Student: Which surface of the target, the DNA-binding protein YbaB from Pseudonocardiaceae, does this minibinder cover?

The target sequence is MNGDVLDPDAARERLAAWRERAEQVAANTQAMSERINEVKVSASDPQGLAEVTVDSTGSLVDLRLTDEIKRKAPAVVARAVMTALGLARNQAADRSQEIVTDTLGADSAAGREIAQRLGDRLRSGPAAEEPATPARRPPDDDEDYDVTSDFRS

The starting binder is MSKEEKRRLAKQIFFLEIMKEVAIDMLEEAAESGDEELVEEILIALTILEPLERYYKKLLKKLR

The predicted pose of the binder on its target:
């Protein structure tokens, strides 16, 4: 109807709906951020050689070795540390993904995508942010060099 | 502001960057598929996420 386009009451209603949706997004973002910030998990390798603690970014914040390392070759201990780190990152990812799903609902498409990206980031570790800098526009624009996107202008 | 507050801000920025990356990817896909309701939803989300991330980054910079 022509009145809806020119009607101030229809415009106010649309603005109110938009504002309500934005407030919901802000509240959900705050709730998830606060809960995720508290995520801190520890895991041990199956042989009990190392215990690793990570935070909500997957960063290593504590490492403990047991006396059992005295009976192991250094390479075995190093592998145990990496195994414990992977386990801790998986647990941090699982917890963080649960928080996202609990806040946004299991049937939220945005929630599923956020949970997936968060889990992928946490399981991979935090080291990947710096390599996205150099140019990759050279000859063929092939996809295996992501080094130049930032400087194309 | 304390060292712990710096770490808290860094973790908040980490999560906000993930949310923003997802929103941008979903916006591109929604626009290509013509899903106007989803495009609007994502734009609303970005109006919250962008200023919030910018504010936290500004706070963190001042703490150095």
């Amino acid at each position: 109807m022509n009145g809806d386009v020119l009607d101030p009451d229809a415009a106010r209603e649309r603005l109110a709906a938009w504002r309500e949706r934005a407030e919901q997004v802000a509240a959900n973002t705050q709730a998830m951020s606060e809960r995720i910030n508290e995520v801190k998990v520890s895991a041990s390798d199956p042989q009990g050689l190392a215990e690793v603690t990570v935070d909500s970014t997957g960063s290593l914040v504590d490492l403990r070795l047991t006396d059992e390392i005295k009976r192991k070759a250094p390479a075995v201990v190093a592998r145990a540390v990496m195994t414990a780190l992977g386990l801790a990152r998986n647990q941090a990812a699982d917890r963080s993904q649960e928080i996202v799903t609990d806040t946004l609902g299991a049937d939220s498409a945005a929630g599923r995508e956020i949970a997936q990206r968060l889990g992928d980031r946490l399981r991979s570790g935090p080291a990947a942010e710096e390599p996205a800098t150099p140019a990759r526009r050279p000859p063929d624009d092939d996809e295996d060099y992501d080094v130049t996107s930032d400087f194309r202008s | 502001m304390s060292k712990e507050e710096k770490r808290r801000l860094a973790k908040q920025i980490f999560f906000l960057e993930i949310m923003k990356e997802v929103a941008i990817d979903m916006l591109e896909e929604a626009a290509e598929s013509g899903d106007e309701e989803l495009v609007e939803e994502i734009l609303i989300a970005l109006t919250i996420l962008e200023p919030l991330e910018r504010y936290y980054k500004k706070l963190l910079k001042k703490l150095r």

Tutor: A mostly helical face, where hydrophobic residues such as V25, M32, I114 and L118 lie alongside R21, R117 and R121. The binder lays two helices against it. All structures here are computer models, and every effect on binding is predicted from them, not measured.

Student: The first trial is Q12F, in the binder's first helix, where Q12 grazes target S33 and N37. Is binding lost?

Tutor: Yes, predicted binding declines sharply. F12 rests against S33, while binder E41 loses its salt bridge to target R21. This polar patch probably suits an amide better than an aromatic ring.

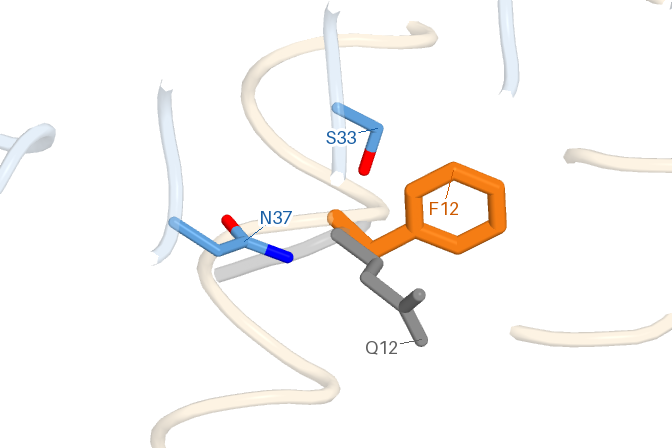
Q12F near target S33 and N37, with the old side chain gray, the new one orange and target residues blue. Throughout, dashed lines are the polar contacts of just the one model drawn; the description keeps to bonds found in a majority of the models.

Student: Binder D25 forms a salt bridge with target R117, and I48, on the second helix, sits against target V25 and A26. Do D25F and I48F together give better affinity?

Tutor: No, much poorer predicted affinity. F25 lies against target E113 and R117 without pairing charges, F48 finds no stable contact, and binder E21 also loses its bridge to R117. Either substitution could be responsible.

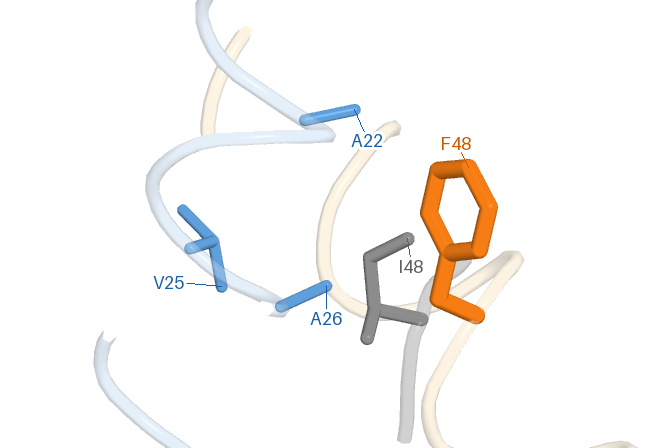
I48F with target A22, V25 and A26.

Student: Binder L49 only brushes target T29. Would I regret ordering L49A?

Tutor: Probably; modelled binding gets far worse. A49 no longer reaches the target. So faint a contact hardly explains the drop, though leucine may help support the binder's own helices.

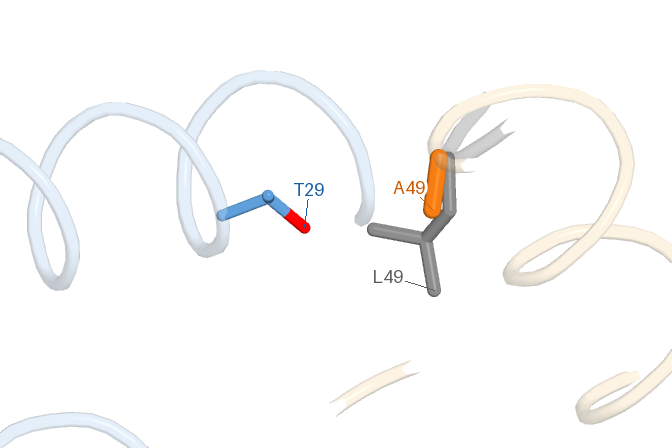
L49A with target T29.

Student: On the first helix, F14 presses against target T57, R121 and L122. Is binding lost with F14N?

Tutor: Yes, it is predicted to decline. N14 only skims T57, and the binder shifts. A small polar amide probably cannot cover the surface the ring does.

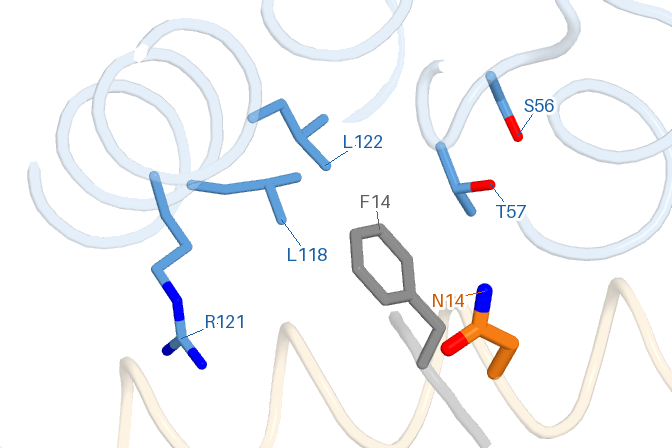
F14N with target S56, T57, L118, R121 and L122.

Student: L59, late in the second helix, has no lasting target contact. Does L59R give better affinity than the running best has?

Tutor: Yes, better predicted affinity, so L59R is carried forward. R59 also stays off the target, but the pose shifts: binder R8 meets target N37, and binder K11 trades its hydrogen bond to N37's backbone for a salt bridge with target D55. The benefit seems indirect, perhaps because arginine suits solvent better.

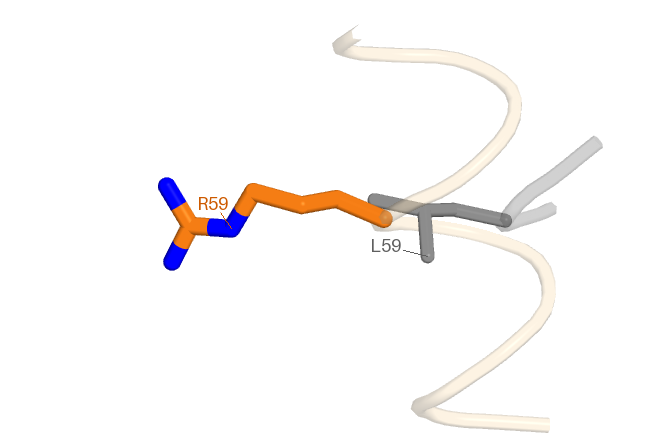
L59R, with no target residue close enough to draw.

Student: In this new running best, second-helix L38 leans on target A110. Is L38R something I'd regret ordering?

Tutor: Not really; predicted binding is about unchanged, and L38 stays. R38 just grazes target A109, suggesting the leucine's contact contributes little.

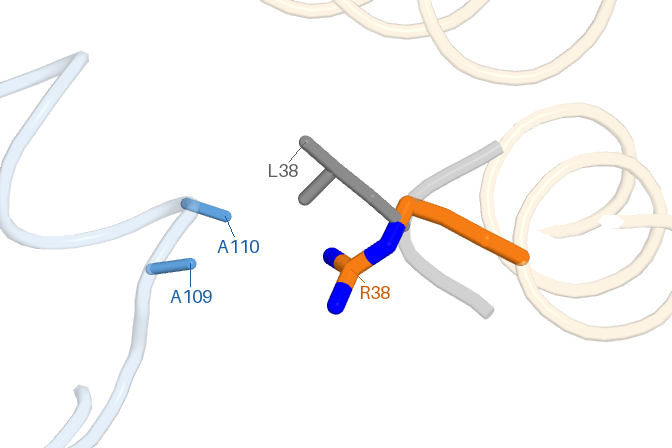
L38R with target A109 and A110.

Student: Binder A23 touches target I114, while binder E50 has no steady partner on the target. Is binding lost with A23N plus E50A?

Tutor: Yes, computed binding declines. Neither new residue holds a target contact. Asparagine may fit poorly beside I114 or weaken the helix, but its effect can't be separated from that of E50A.

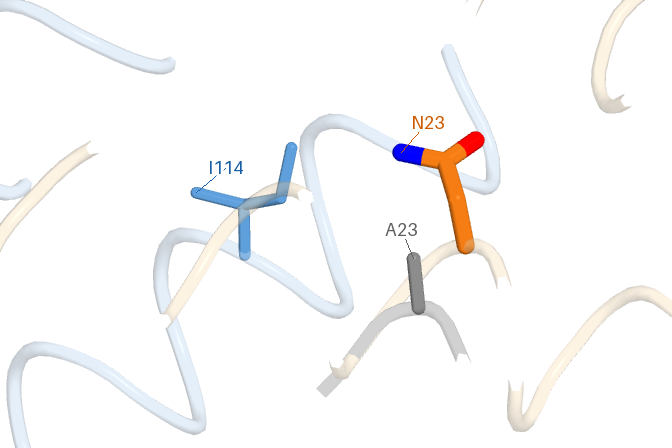
A23N with target I114.

Student: Binder F14 now contacts target T57 and L122. Does F14W give better affinity?

Tutor: No, poorer affinity is predicted. W14 keeps both partners and adds target L118, so its contacts don't explain the loss. The pose shifts, perhaps to accommodate the bulkier ring.

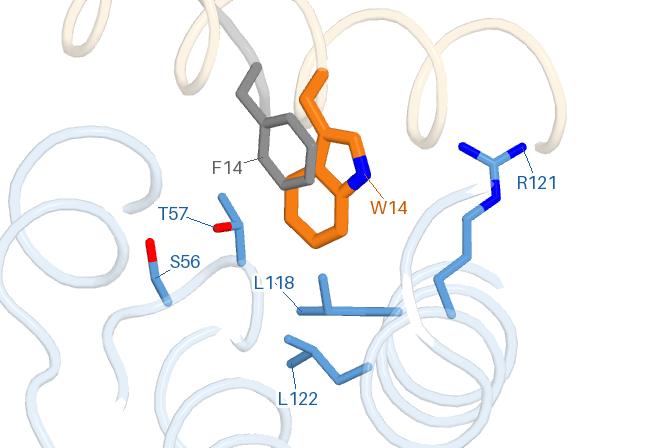
F14W with target S56, T57, L118, R121 and L122.

Student: Binder M19 nestles among target M32, V100, L104 and I114, and binder I42 brushes target A110. Would I regret ordering M19Q with I42L?

Tutor: Not really; expected binding is much the same, and neither is kept. Q19 retains only I114, and L42 loses touch. New contacts in the shifted pose, such as binder F14 against target R121, may compensate.

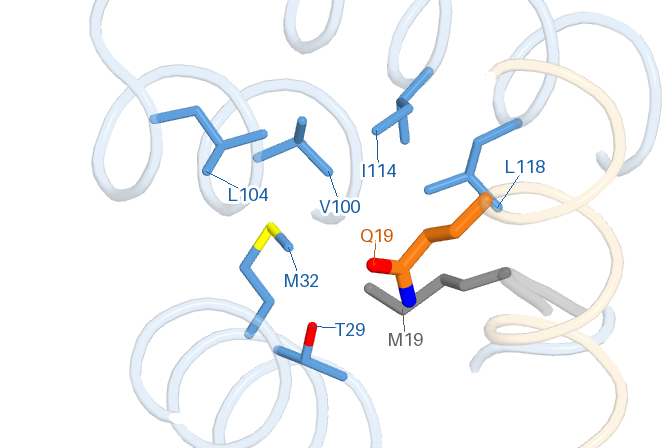
M19Q with target T29, M32, V100, L104, I114 and L118.

Student: L52, on the second helix, rests on target T29. Is binding lost with L52R?

Tutor: Yes, it declines in the model. R52 instead hydrogen-bonds to the backbone of target A26, which may not repay the lost packing and the cost of drawing a charge out of water.

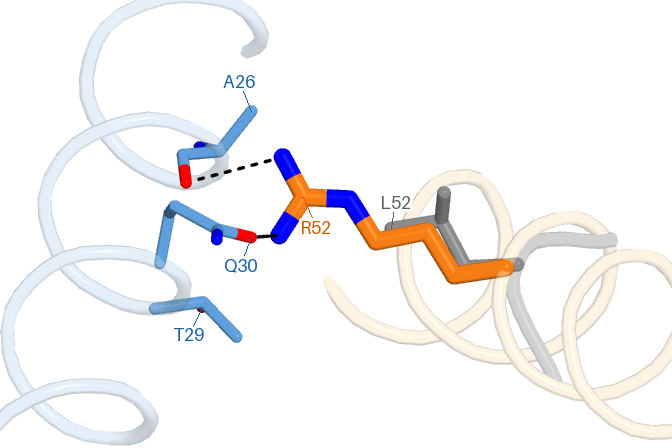
L52R with target A26, T29 and Q30, the old binder laid onto the new pose.

Student: Binder L38 touches target A110, whereas binder L43 makes no consistent contact. Do L38Q and L43F give better affinity?

Tutor: No, about equal predicted affinity, so the running best stands. Neither new side chain engages the target, which again suggests that L38's contact is dispensable.

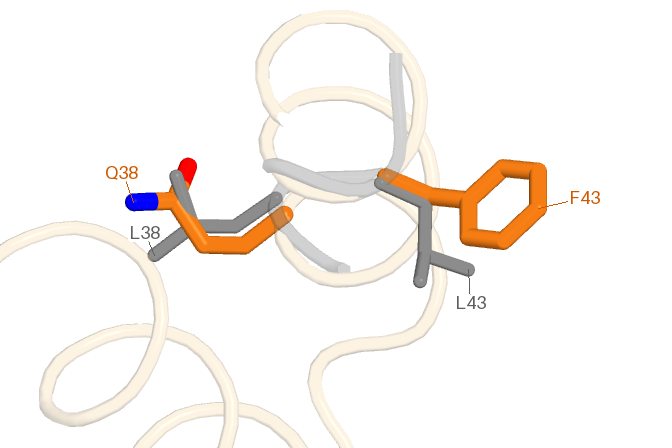
L38Q and L43F, the old binder laid onto the new pose, with no target residue close enough to draw.

Student: Would I regret ordering L38V alone, changing that same leucine beside target A110?

Tutor: Not really; modelled binding holds about level, and the substitution isn't kept. V38 falls short of A110. This position appears to tolerate charged, polar and smaller hydrophobic residues alike.

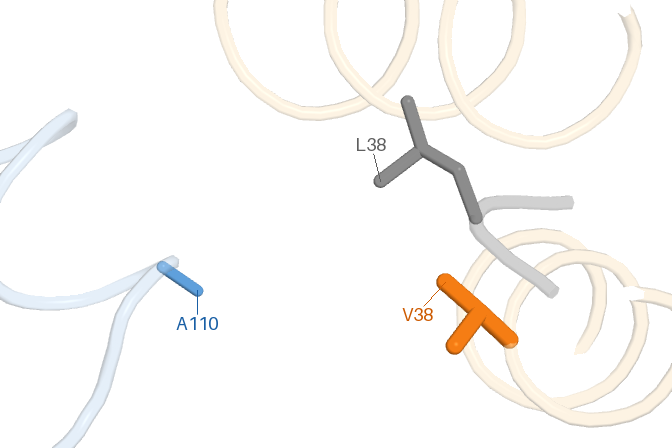
L38V with target A110.

Student: Binder M26 lies against target A110, E113, I114 and R117, and binder E41 hydrogen-bonds to A110's backbone. Is binding lost with M26Q and E41Q?

Tutor: Yes, predicted binding declines. Q26 touches A110 and hydrogen-bonds to the backbone of target A109, while Q41 rests against target R21. Reduced packing at 26 or the missing charge at 41 could account for it.

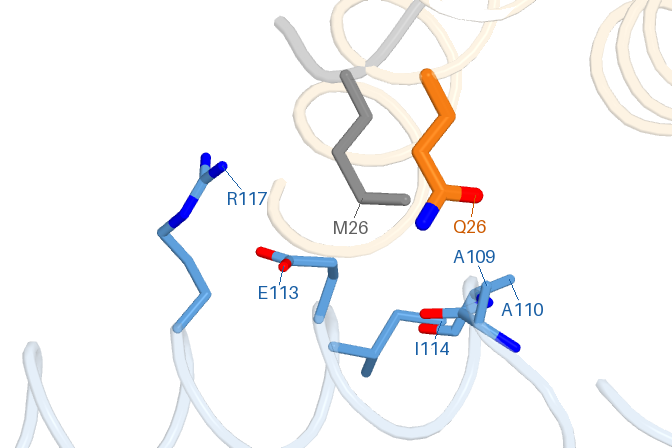
M26Q with target A109, A110, E113, I114 and R117.

Student: Second-helix Y56 skims target Q30. Does Y56N give better affinity than the running best has?

Tutor: No, computed affinity is about equal, so Y56 stays. N56 has no firm target contact, and the ring probably adds little to the interface.

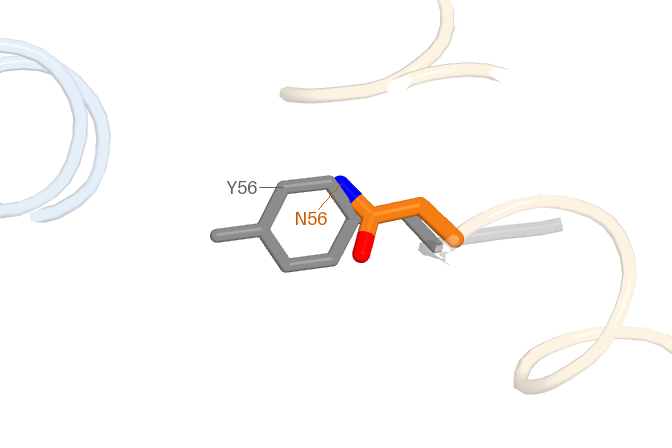
Y56N, the old binder laid onto the new pose, with no target residue close enough to draw.

Student: In the first helix, L16 grazes target M32 and A23 touches target I114. Would I regret ordering L16V with A23V?

Tutor: Not really; predicted binding is essentially unchanged, and neither is adopted. Both valines lack steady target contacts, so touching I114 from position 23 seems unnecessary.

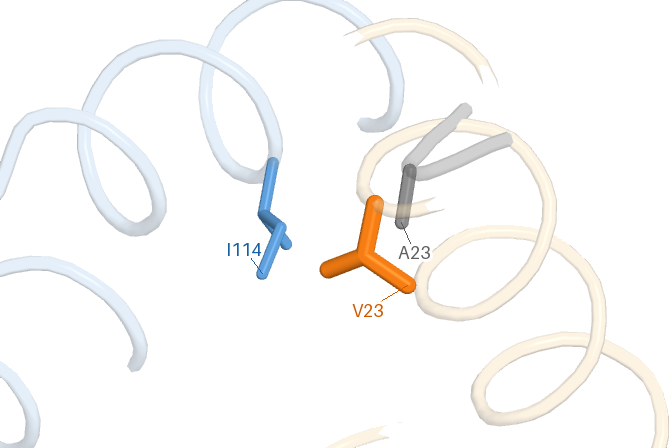
A23V with target I114.

Student: Binder M1, in the terminal loop, has no stable target contact, and M26 meets target A110, E113, I114 and R117. Is binding lost with M1S plus M26R?

Tutor: No, a gain is predicted, and both join L59R in the running best. S1 stays off the target, R26 lies against A110 and E113, and binder K11 regains its hydrogen bond to target N37 while losing the D55 bridge. Arginine may complement the acidic E113, but no salt bridge appears there, and neither substitution is tried alone.

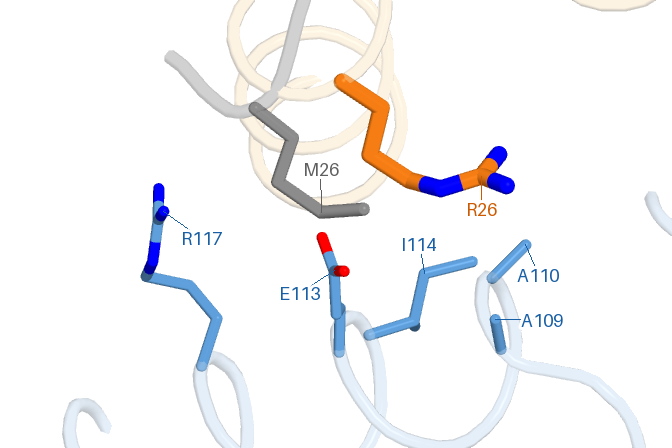
M26R with target A109, A110, E113, I114 and R117.

Student: Binder F15 sits among target M32, S33, I36, V100 and I114, and binder A45 touches target V25. Do F15W and A45K give better affinity?

Tutor: No, far poorer predicted affinity. W15 exchanges S33 for target L118, K45 still meets V25, and binder F14 loses target L122. Tryptophan may crowd the pocket, or lysine's charge may sit badly against valine.

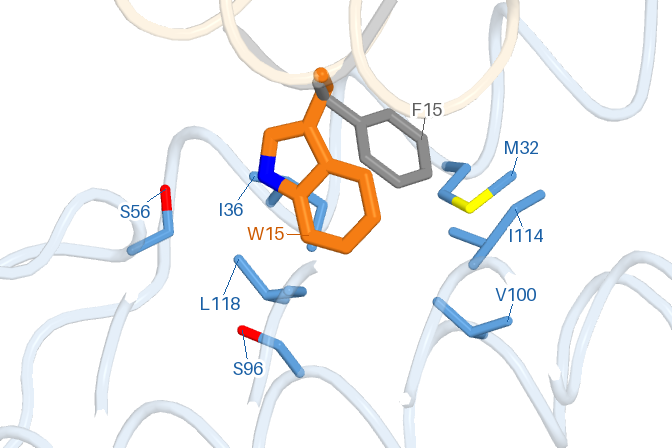
F15W with target M32, I36, S56, S96, V100, I114 and L118.

Student: First-helix I18 fits against target R117, L118 and R121. Would I regret ordering I18Y?

Tutor: Probably; predicted binding gets far worse. The variant cannot be placed reliably, so its contacts are unknown. Tyrosine may be too large for this spot.

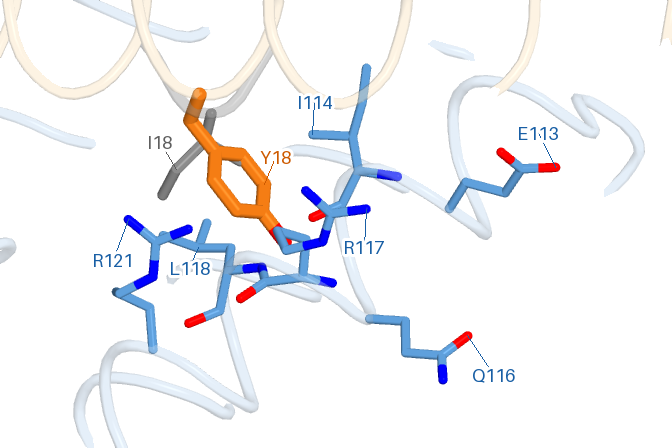
I18Y laid onto the earlier design's pose, with target E113, I114, Q116, R117, L118 and R121.

Student: Which design is best overall?

Tutor: The one carrying M1S, M26R and L59R, which has a confidently modelled interface and is predicted to bind better than the start.

Its sequence is SSKEEKRRLAKQIFFLEIMKEVAIDRLEEAAESGDEELVEEILIALTILEPLERYYKKRLKKLR

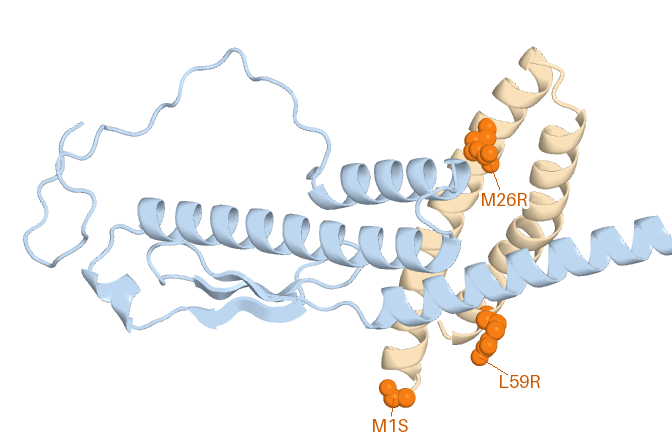
The whole final complex, target pale blue and binder pale orange, with side chains changed from the start as orange spheres.

Student: So what does this target want from a binder?

Tutor: The predictions favor a hydrophobic stripe on the first helix, made of F14, F15, I18, M19 and V22, covering the target around M32, I36, I114 and L118. Phenylalanine fares best of the residues tried at 14, while 19 seems more forgiving. On the second helix, I44, A45 and I48 offer aliphatic side chains to the target's stretch from W18 to A26, and leucines are favored at 49 and 52.

Around that core, the models favor complementary charges: binder E21 and D25 against target R117, with E21 also reaching R121, and binder E40 and E41 against target R14 and R21. Arginine at binder position 26 may suit target E113, and arginine at 59 appears to help from outside the interface. Binder positions 38 and 56 tolerate change.

The predictions argue against aromatic replacements at binder positions 12 and 18 and, less certainly because the substitutions come in pairs, against new or larger rings at 15, 25 and 48, a charge at 45, or removing the acids that face the target's arginines.